A protein surface that mixes positive charges with exposed hydrocarbon poses a double problem: a binder must pair with the charges and cover the greasy side chains without stranding its own polar groups. This largely helical site on a DUF7674 family protein from Flavobacterium sp. is such a surface, and the binder is an antibody Fv. All structures and binding effects here are computed, not measured.

Target: MKNQITNVYKQAERLAAITKTAIILGNITRAKKCLSVAESLFVSGTKETQNAITNVYVFSISQFIELR

Starting Fv: VH: EVQLQQSGPELVKPGASVKISCKASGYTFTDYQMNWVKQSHGKSLEWIGDIDPEDGETSYNQKFKARATLTVDKSSSTAYMELRSLTSEDSAVYYCVKMDDMDPDDKDVEVWGTGTTVTVSS VL: DIVMTQSPASLAVSLGQRATISCRASKSLLDDGLNLLHWYQQKPGQPPKLLIYLGYNLESGVPVRFSGSGSGTDFTLNIHPVEEEDVATYYCQHRQPGSVTFGSGTKLEIK

Structure prediction before any mutation:
């Protein structure tokens, strides 16, 4: 289910949360799928979507990985 | 509807190998890891390992790593678990399991296979 | 390696009363604010079924008379009111990358 697209920054936060949970549970296939979704959104998205993926999703995942 | 249909019961001798199949239907086979779990004589549950059906990448419980092999056939949506050098301690029910994300906002459901009973007897 | 100890090993409860099942882990199961402890039900002749995930979240289709609580190392599954269909063995489970661990199980019977 997709949330309202009018707030792509909240969507990016949610995708990051799902990705992190998949990683800590060891659901690696699902984590890879989440990363693929993020990539598709970046490639096909508006500038605002690209900013959300970079500044929210990628940043959040990078922080998560570094602090572990 | 998600279903995991496993192959039938096996009666084997010590030292032999067994290969169990798990045919998946009702979902995109390559979207979820396939896990394998052993249940000894109606009690203890032990995780054997998992496989990513997309690329065949595996993780194993160290206890089973030397004797277990997980594979998939993407074209038939079927996962396989081979267990070698069987002893009586390997007599158990073996399950394949589609584990999901455990996301409160996701309605995907974890599904267990029908189970395969392996009996190792001399 | 994480050891998970369930208690009691078996439990007999009257219909309509409360069943309380405990799972204790050898180290904290809290990771990134999530309690990585899950509860399964296994009825005779059936595969296990997920009931509760991440400490307290009910899986889809699970009645609200099941509840989970606890944090860190000590977790509880409550069933209230107990019904005849609840006769089963209950397992706790922990997951992390490369490792899935189950508790020893608690058998629930109706007395």
């Amino acid at each position: 289910m997709k949330n309202q697209i009018t707030n792509v920054y909240k969507q990016a936060e949610r995708l990051a949360a799902i990705t992190k949970t998949a990683i800590i549970l060891g659901n690696i296939t699902r984590a890879k799928k989440c990363l693929s979704v993020a990539e598709s959104l970046f490639v096909s998205g508006t500038k605002e979507t690209q900013n959300a993926i970079t500044n929210v999703y990628v940043f959040s995942i990078s922080q998560f990985i570094e602090l572990r | 509807e998600v279903q995991l249909q496993q192959s039938g019961p096996e009666l084997v001798k010590p030292g032999a190998s067994v290969k169990i199949s798990c045919k998946a239907s009702g979902y995109t086979f390559t979207d979820y890891q396939m896990n394998w779990v052993k249940q000894s004589h109606g009690k203890s549950l032990e995780w054997i390992g998992d496989i990513d059906p997309e690329d065949g990448e595996t993780s194993y419980n160290q206890k089973f790593k030397a004797r277990a092999t997980l594979t998939v056939d993407k074209s038939s949506s079927t996962a396989y678990m081979e267990l070698r050098s069987l002893t009586s301690e390997d007599s158990a029910v073996y399950y394949c399991v589609k584990m999901d994300d455990m996301d409160p906002d996701d309605k995907d459901v974890e599904v267990w296979g029908t189970g395969t009973t392996v009996t190792v007897s001399s | 390696d994480i050891v998970m100890t369930q208690s009691p090993a078996s439990l007999a409860v009257s219909l309509g009363q409360r069943a309380t099942i405990s799972c204790r882990a050898s180290k904290s199961l809290l990771d990134d604010g999530l309690n990585l402890l899950h509860w399964y039900q296994q009825k005779p002749g059936q595969p296990p079924k997920l009931l509760i995930y991440l400490g307290y979240n009910l899986e889809s289709g699970v009645p609200v008379r099941f509840s989970g609580s606890g944090s860190g190392t000590d977790f509880t599954l409550n069933i209230h009111p107990v019904e005849e269909e609840d006769v089963a063995t209950y397992y706790c489970q922990h997951r992390q990358p490369g490792s899935v661990t189950f508790g020893s199980g608690t058998k629930l019977e109706i007395k």

H: and L: mark heavy- and light-chain residues, numbered sequentially along each chain; unprefixed residues are the target's. At the start, heavy-chain carboxylates pair with Arg14, Arg30, Lys32 and Lys33, while the light chain covers Thr21, Ile24 and Leu25. Each mutant is built on the baseline, the best design so far, and compared with it.

The H:p.Gln33Asp and L:p.Leu34Asn mutant is predicted to be far less able to bind. In CDR-H1, H:Gln33 had hydrogen-bonded to the backbone of Gly26, Ile28 and Thr29; in CDR-L1, L:Leu34 had rested against Thr21. No reliable pose emerges. Lost reach and lost hydrophobic cover are both plausible causes.

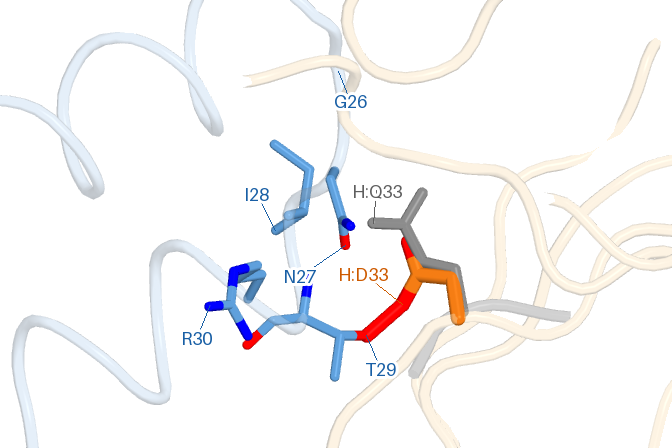
H:p.Gln33Asp beside target residues Gly26 to Arg30, with the old side chain gray, the new one orange and the target blue. Here and below, any dashes link polar atoms that lie close in one sampled model; the description keeps to bonds found in a majority of the models.

For H:p.Pro53Met, predicted binding roughly matches the baseline. This CDR-H2 proline only grazed Thr29, and methionine finds no lasting contact. Elsewhere, H:Gln33 stops packing against Ile28 and H:Asp103 loses its salt bridge to Arg14, at little apparent cost. The baseline stays.

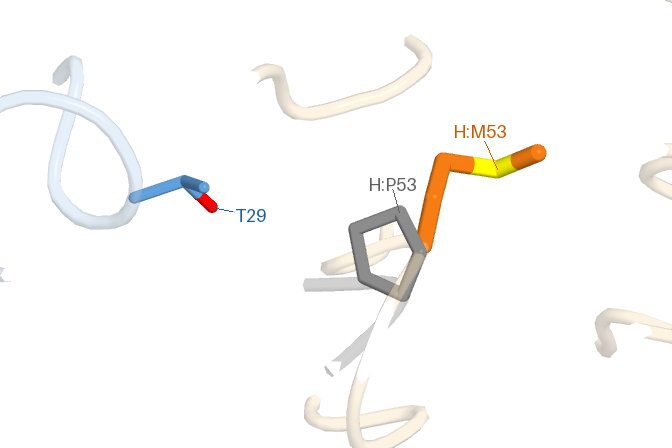
H:p.Pro53Met beside target Thr29.

With L:p.Pro97Tyr, the computed result is near parity with the baseline. In CDR-L3, proline lay against Ile24 and Gly26, whereas tyrosine lies against Gly26 and Ile28; H:Asp105 also stops packing against Arg14. The larger ring seems to trade one contact for another, and it is not kept.

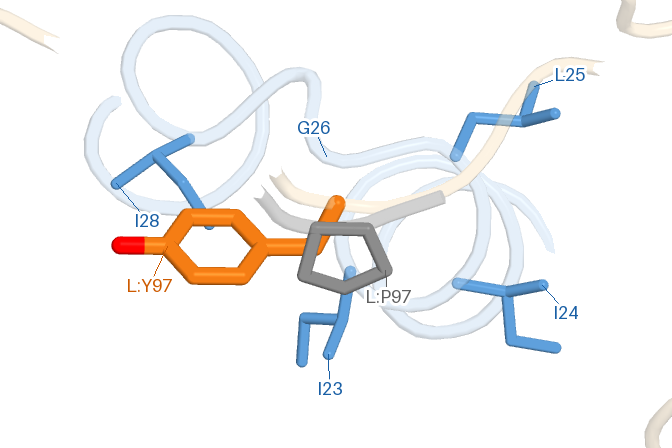
L:p.Pro97Tyr beside target residues Ile23 to Gly26 and Ile28.

L:p.Leu34Ser is expected to leave the binder far less able to bind. Leucine had covered Thr21, and with serine the complex cannot be placed confidently. This single change suggests that a small polar group cannot replace the branched hydrocarbon, which could also account for the earlier asparagine result.

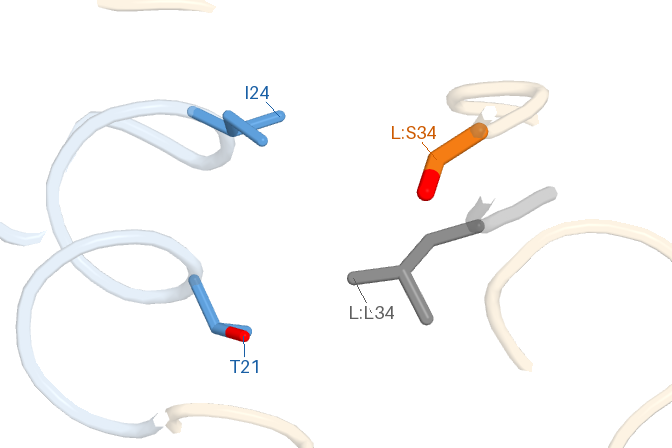
L:p.Leu34Ser beside target Thr21 and Ile24.

Together, H:p.Asp100Pro and L:p.Pro97Ala outperform the baseline in predicted binding. In CDR-H3, H:Asp100 barely reached Asn27, while proline hydrogen-bonds to it through the backbone. L:Ala97 exchanges packing on Ile24 and Gly26 for a backbone-to-backbone hydrogen bond with Ile24, plausibly because removing proline frees an amide NH. H:Tyr32 loses its packing on Arg30, and H:Gln33 lets go of Ile28. Neither mutation can be credited alone, and both enter the baseline.

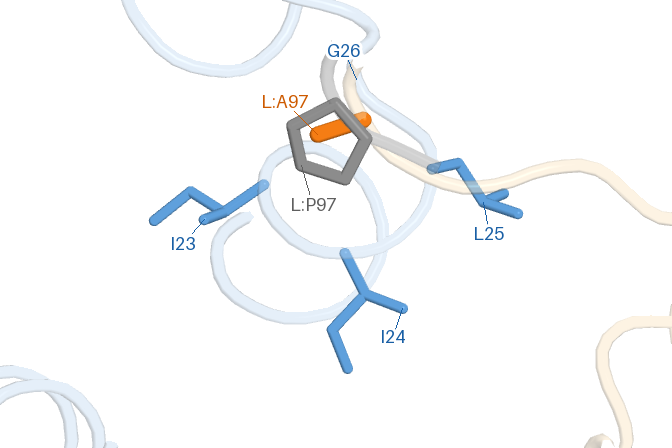
L:p.Pro97Ala beside target residues Ile23 to Gly26.

For H:p.Gln33Ser with L:p.Leu34Tyr, the modelled result is a large loss of binding. Glutamine had bonded to the Gly26 backbone and touched Asn27, and leucine had covered Thr21. The mutant has no dependable pose. Serine may be too short or tyrosine too bulky, but the pair cannot tell us which.

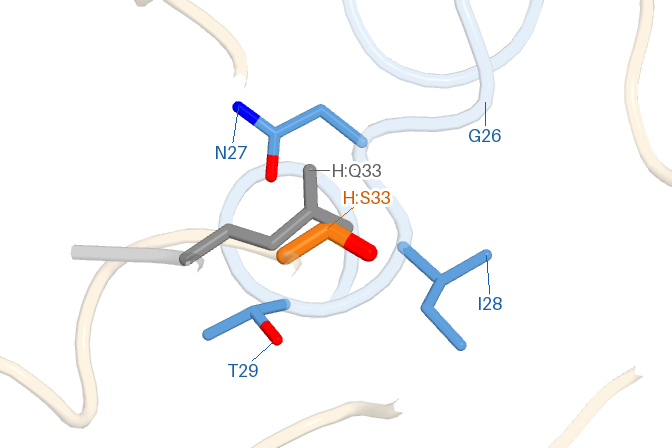
H:p.Gln33Ser beside target residues Gly26 to Thr29.

L:p.Asp31Gly is predicted to weaken binding greatly. This CDR-L1 aspartate both packed against Ile24 and formed a salt bridge with Arg68, and no convincing pose remains without it. Glycine removes the charge and the packing surface and may loosen the loop, any of which could matter.

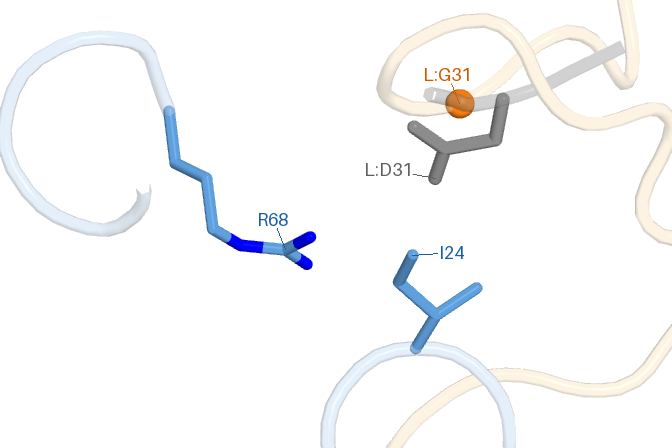
L:p.Asp31Gly beside target Ile24 and Arg68.

The pair H:p.Asp103Tyr and L:p.Asp31Asn falls far below the baseline in computed binding. These aspartates had paired with Arg14 and Arg68, respectively, and their replacement leaves the pose uncertain. Asparagine keeps roughly the shape of aspartate, hinting that charge matters at L:31, although the tyrosine could be responsible instead.

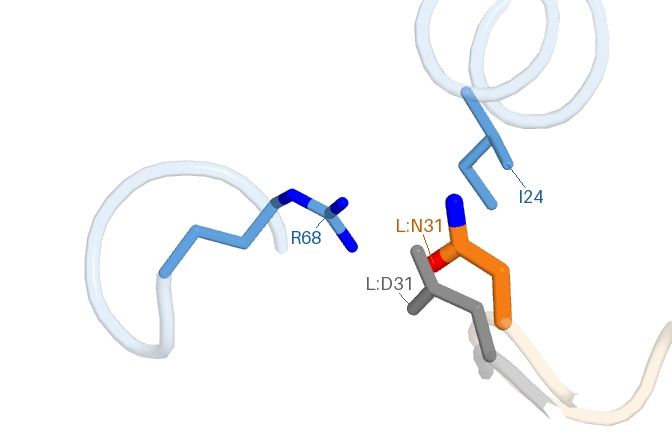
L:p.Asp31Asn laid onto the earlier design's pose, beside target Ile24 and Arg68.

With H:p.Asp31Glu and L:p.Asp32Lys, the prediction is a steep drop in binding. H:Asp31 had formed a salt bridge with Lys33, and L:Asp32 had lain against Ile24 and Phe64. No trustworthy pose is found. Placing lysine near Lys20 and Arg68 could cause repulsion, though the longer glutamate is not tested separately.

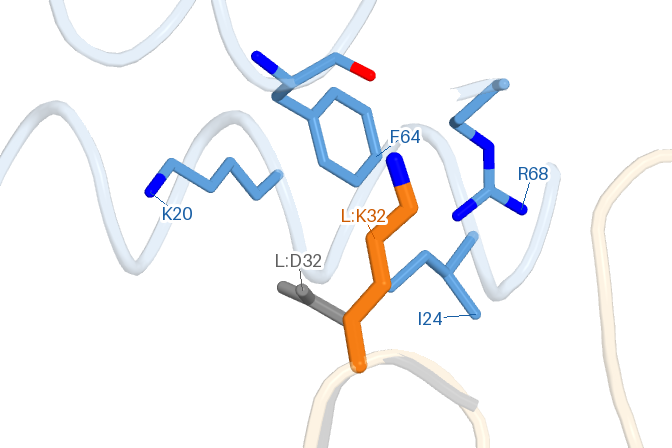
L:p.Asp32Lys laid onto the earlier design's pose, beside target Lys20, Ile24, Phe64 and Arg68.

The H:p.Tyr32Phe and L:p.Arg95His mutant is expected to bind far less well. H:Tyr32 only brushed Thr29 in this baseline, while L:Arg95 in CDR-L3 packed against Leu25. The mutant does not settle into a clear pose. Histidine may lack the reach to cover Leu25, but a role for the tyrosine hydroxyl cannot be excluded.

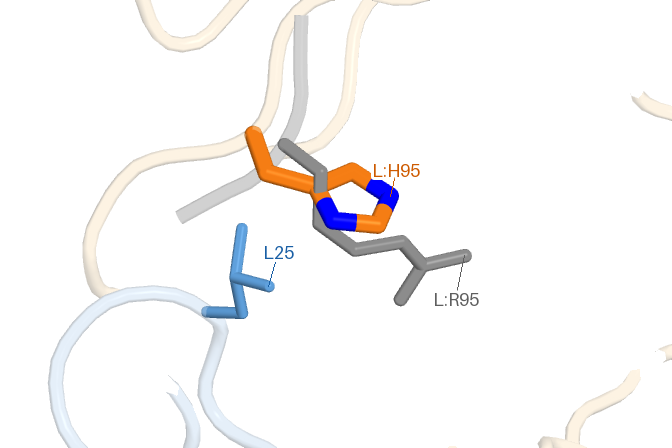
L:p.Arg95His laid onto the earlier design's pose, beside target Leu25.

Combining H:p.Asp101Glu with L:p.Ala97Tyr underperforms the baseline in predicted binding. In CDR-H3, aspartate had packed against Arg30, whereas glutamate only skims Arg30 and Lys33. L:Tyr97 keeps the backbone bond to Ile24 and adds packing on Gly26 and Ile28. The looser contact with Arg30 may explain the loss, though the mutations are not separated.

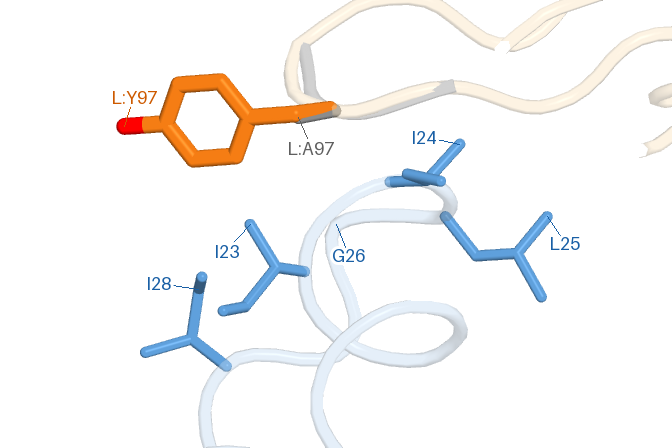
L:p.Ala97Tyr beside target residues Ile23 to Gly26 and Ile28.

For H:p.Asp101Asn, the computed result is a gain in binding. Asparagine packs against Arg30 as aspartate did, and H:Asp103 gains a salt bridge to that arginine. Removing a charge from this acidic loop may let the neighboring carboxylate approach, a benefit glutamate could not offer. The mutation joins the baseline.

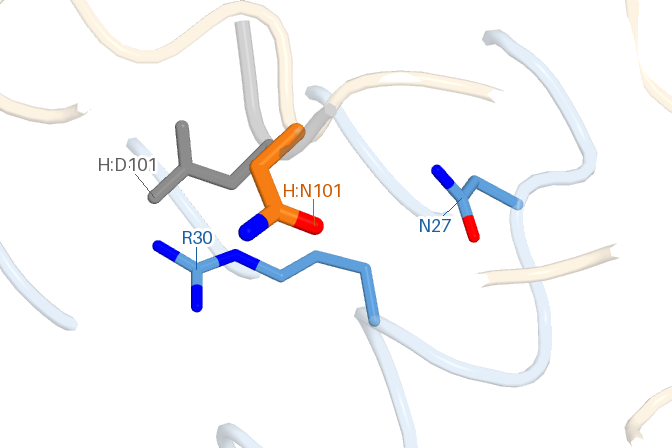
H:p.Asp101Asn beside target Asn27 and Arg30.

H:p.Asp52Gly is predicted to leave the binder better able to bind. This CDR-H2 aspartate had packed against Ile28, Thr29 and Lys32, with a hydrogen bond to Thr29 and a salt bridge to Lys32; glycine hardly meets Thr29. However, H:Gln33 now bonds to the backbone and side chain of Thr29, and H:Met99 packs against Leu25. The H:Gln33 bond to Gly26, H:Glu57 packing on Ile28 and the H:Pro100 bond to Asn27 disappear. The vacated space may let the loops seat better while other carboxylates serve Lys32. Glycine is carried forward.

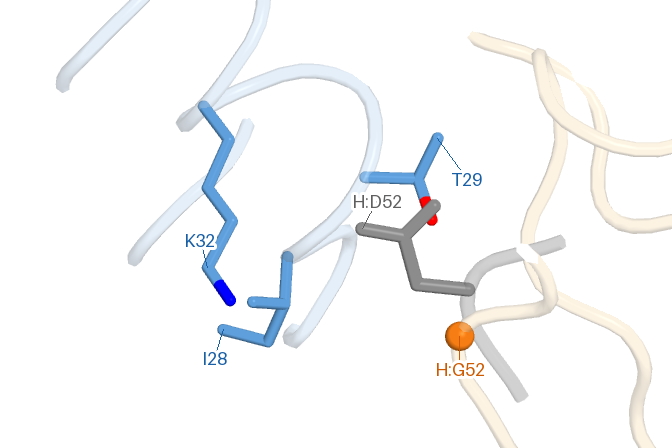
H:p.Asp52Gly beside target Ile28, Thr29 and Lys32.

H:p.Gln33Asn trails the baseline in modelled binding. The shorter amide keeps glutamine's hydrogen bonds to Thr29 and even adds one to the Gly26 backbone, so the contacts do not explain the loss. More hydrogen bonds need not mean a better design, and glutamine stays.

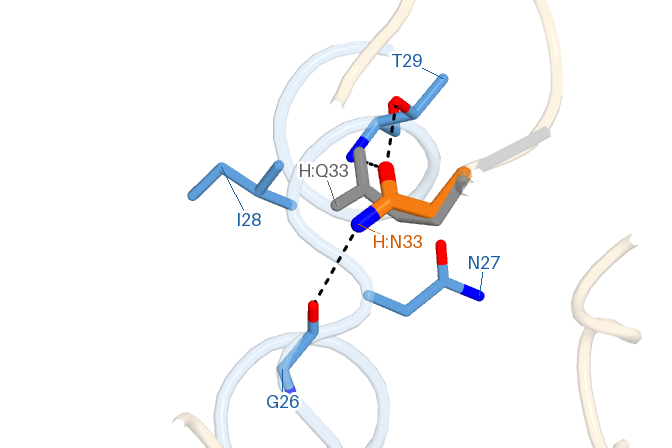
H:p.Gln33Asn beside target residues Gly26 to Thr29.

With H:p.Asp50Pro and H:p.Asp55Ser, the expected result is a large loss of binding. In CDR-H2, H:Asp50 had scarcely touched Gly26, while H:Asp55 formed a salt bridge with Lys32. No credible pose results. Proline may distort the start of the loop, or Lys32 may need this partner now that H:Asp52 is gone.

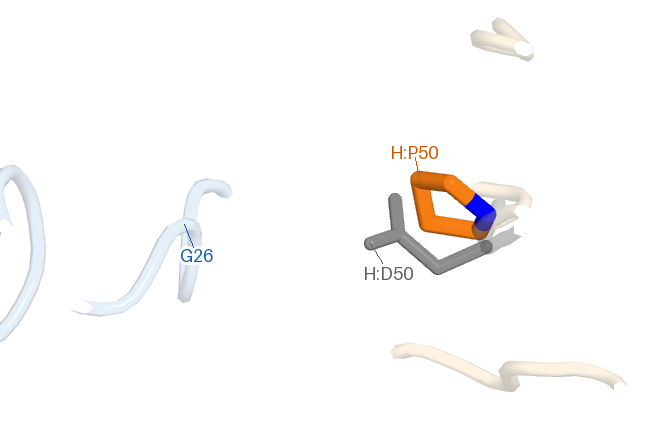
H:p.Asp50Pro laid onto the earlier design's pose, beside target Gly26.

The best design overall carries H:p.Asp52Gly, H:p.Asp100Pro, H:p.Asp101Asn and L:p.Pro97Ala. It is predicted to bind far better than the starting Fv, with a confidently modelled interface.

Final Fv: VH: EVQLQQSGPELVKPGASVKISCKASGYTFTDYQMNWVKQSHGKSLEWIGDIGPEDGETSYNQKFKARATLTVDKSSSTAYMELRSLTSEDSAVYYCVKMPNMDPDDKDVEVWGTGTTVTVSS VL: DIVMTQSPASLAVSLGQRATISCRASKSLLDDGLNLLHWYQQKPGQPPKLLIYLGYNLESGVPVRFSGSGSGTDFTLNIHPVEEEDVATYYCQHRQAGSVTFGSGTKLEIK

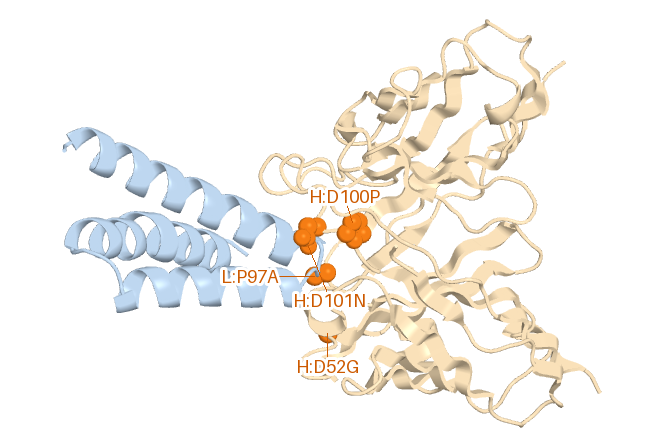
The whole final complex, with the target pale blue, the binder pale orange and side chains that differ from the start as orange spheres.

For this target, the predictions favor well-placed carboxylates around a hydrophobic patch. L:Asp31 pairs with Arg68, H:Asp31 with Lys33, H:Asp55 and H:Glu57 with Lys32, H:Asp103 with Arg14 and Arg30, and H:Asp105 with Arg14. More acid is not always preferred: glycine suits H:52, and a neutral amide suits H:101, where it packs against Arg30 and bonds to Asn27 in the final model.

The patch calls for cover from L:Leu34 on Thr21, from L:Leu36 and L:Asp32 on Ile24, and from H:Met99, H:Met102 and L:Arg95 on Leu25. Glutamine at H:33 supplies hydrogen bonds to Thr29, and L:Ala97, favored together with H:Pro100, offers its backbone to Ile24.

The clearest changes to avoid are a small polar residue at L:34, glycine at L:31 and a shorter amide at H:33. Extra bulk at H:53 or L:97 shows no predicted benefit, and lysine at L:32 or histidine at L:95 is suspect, though each is tested only alongside another mutation.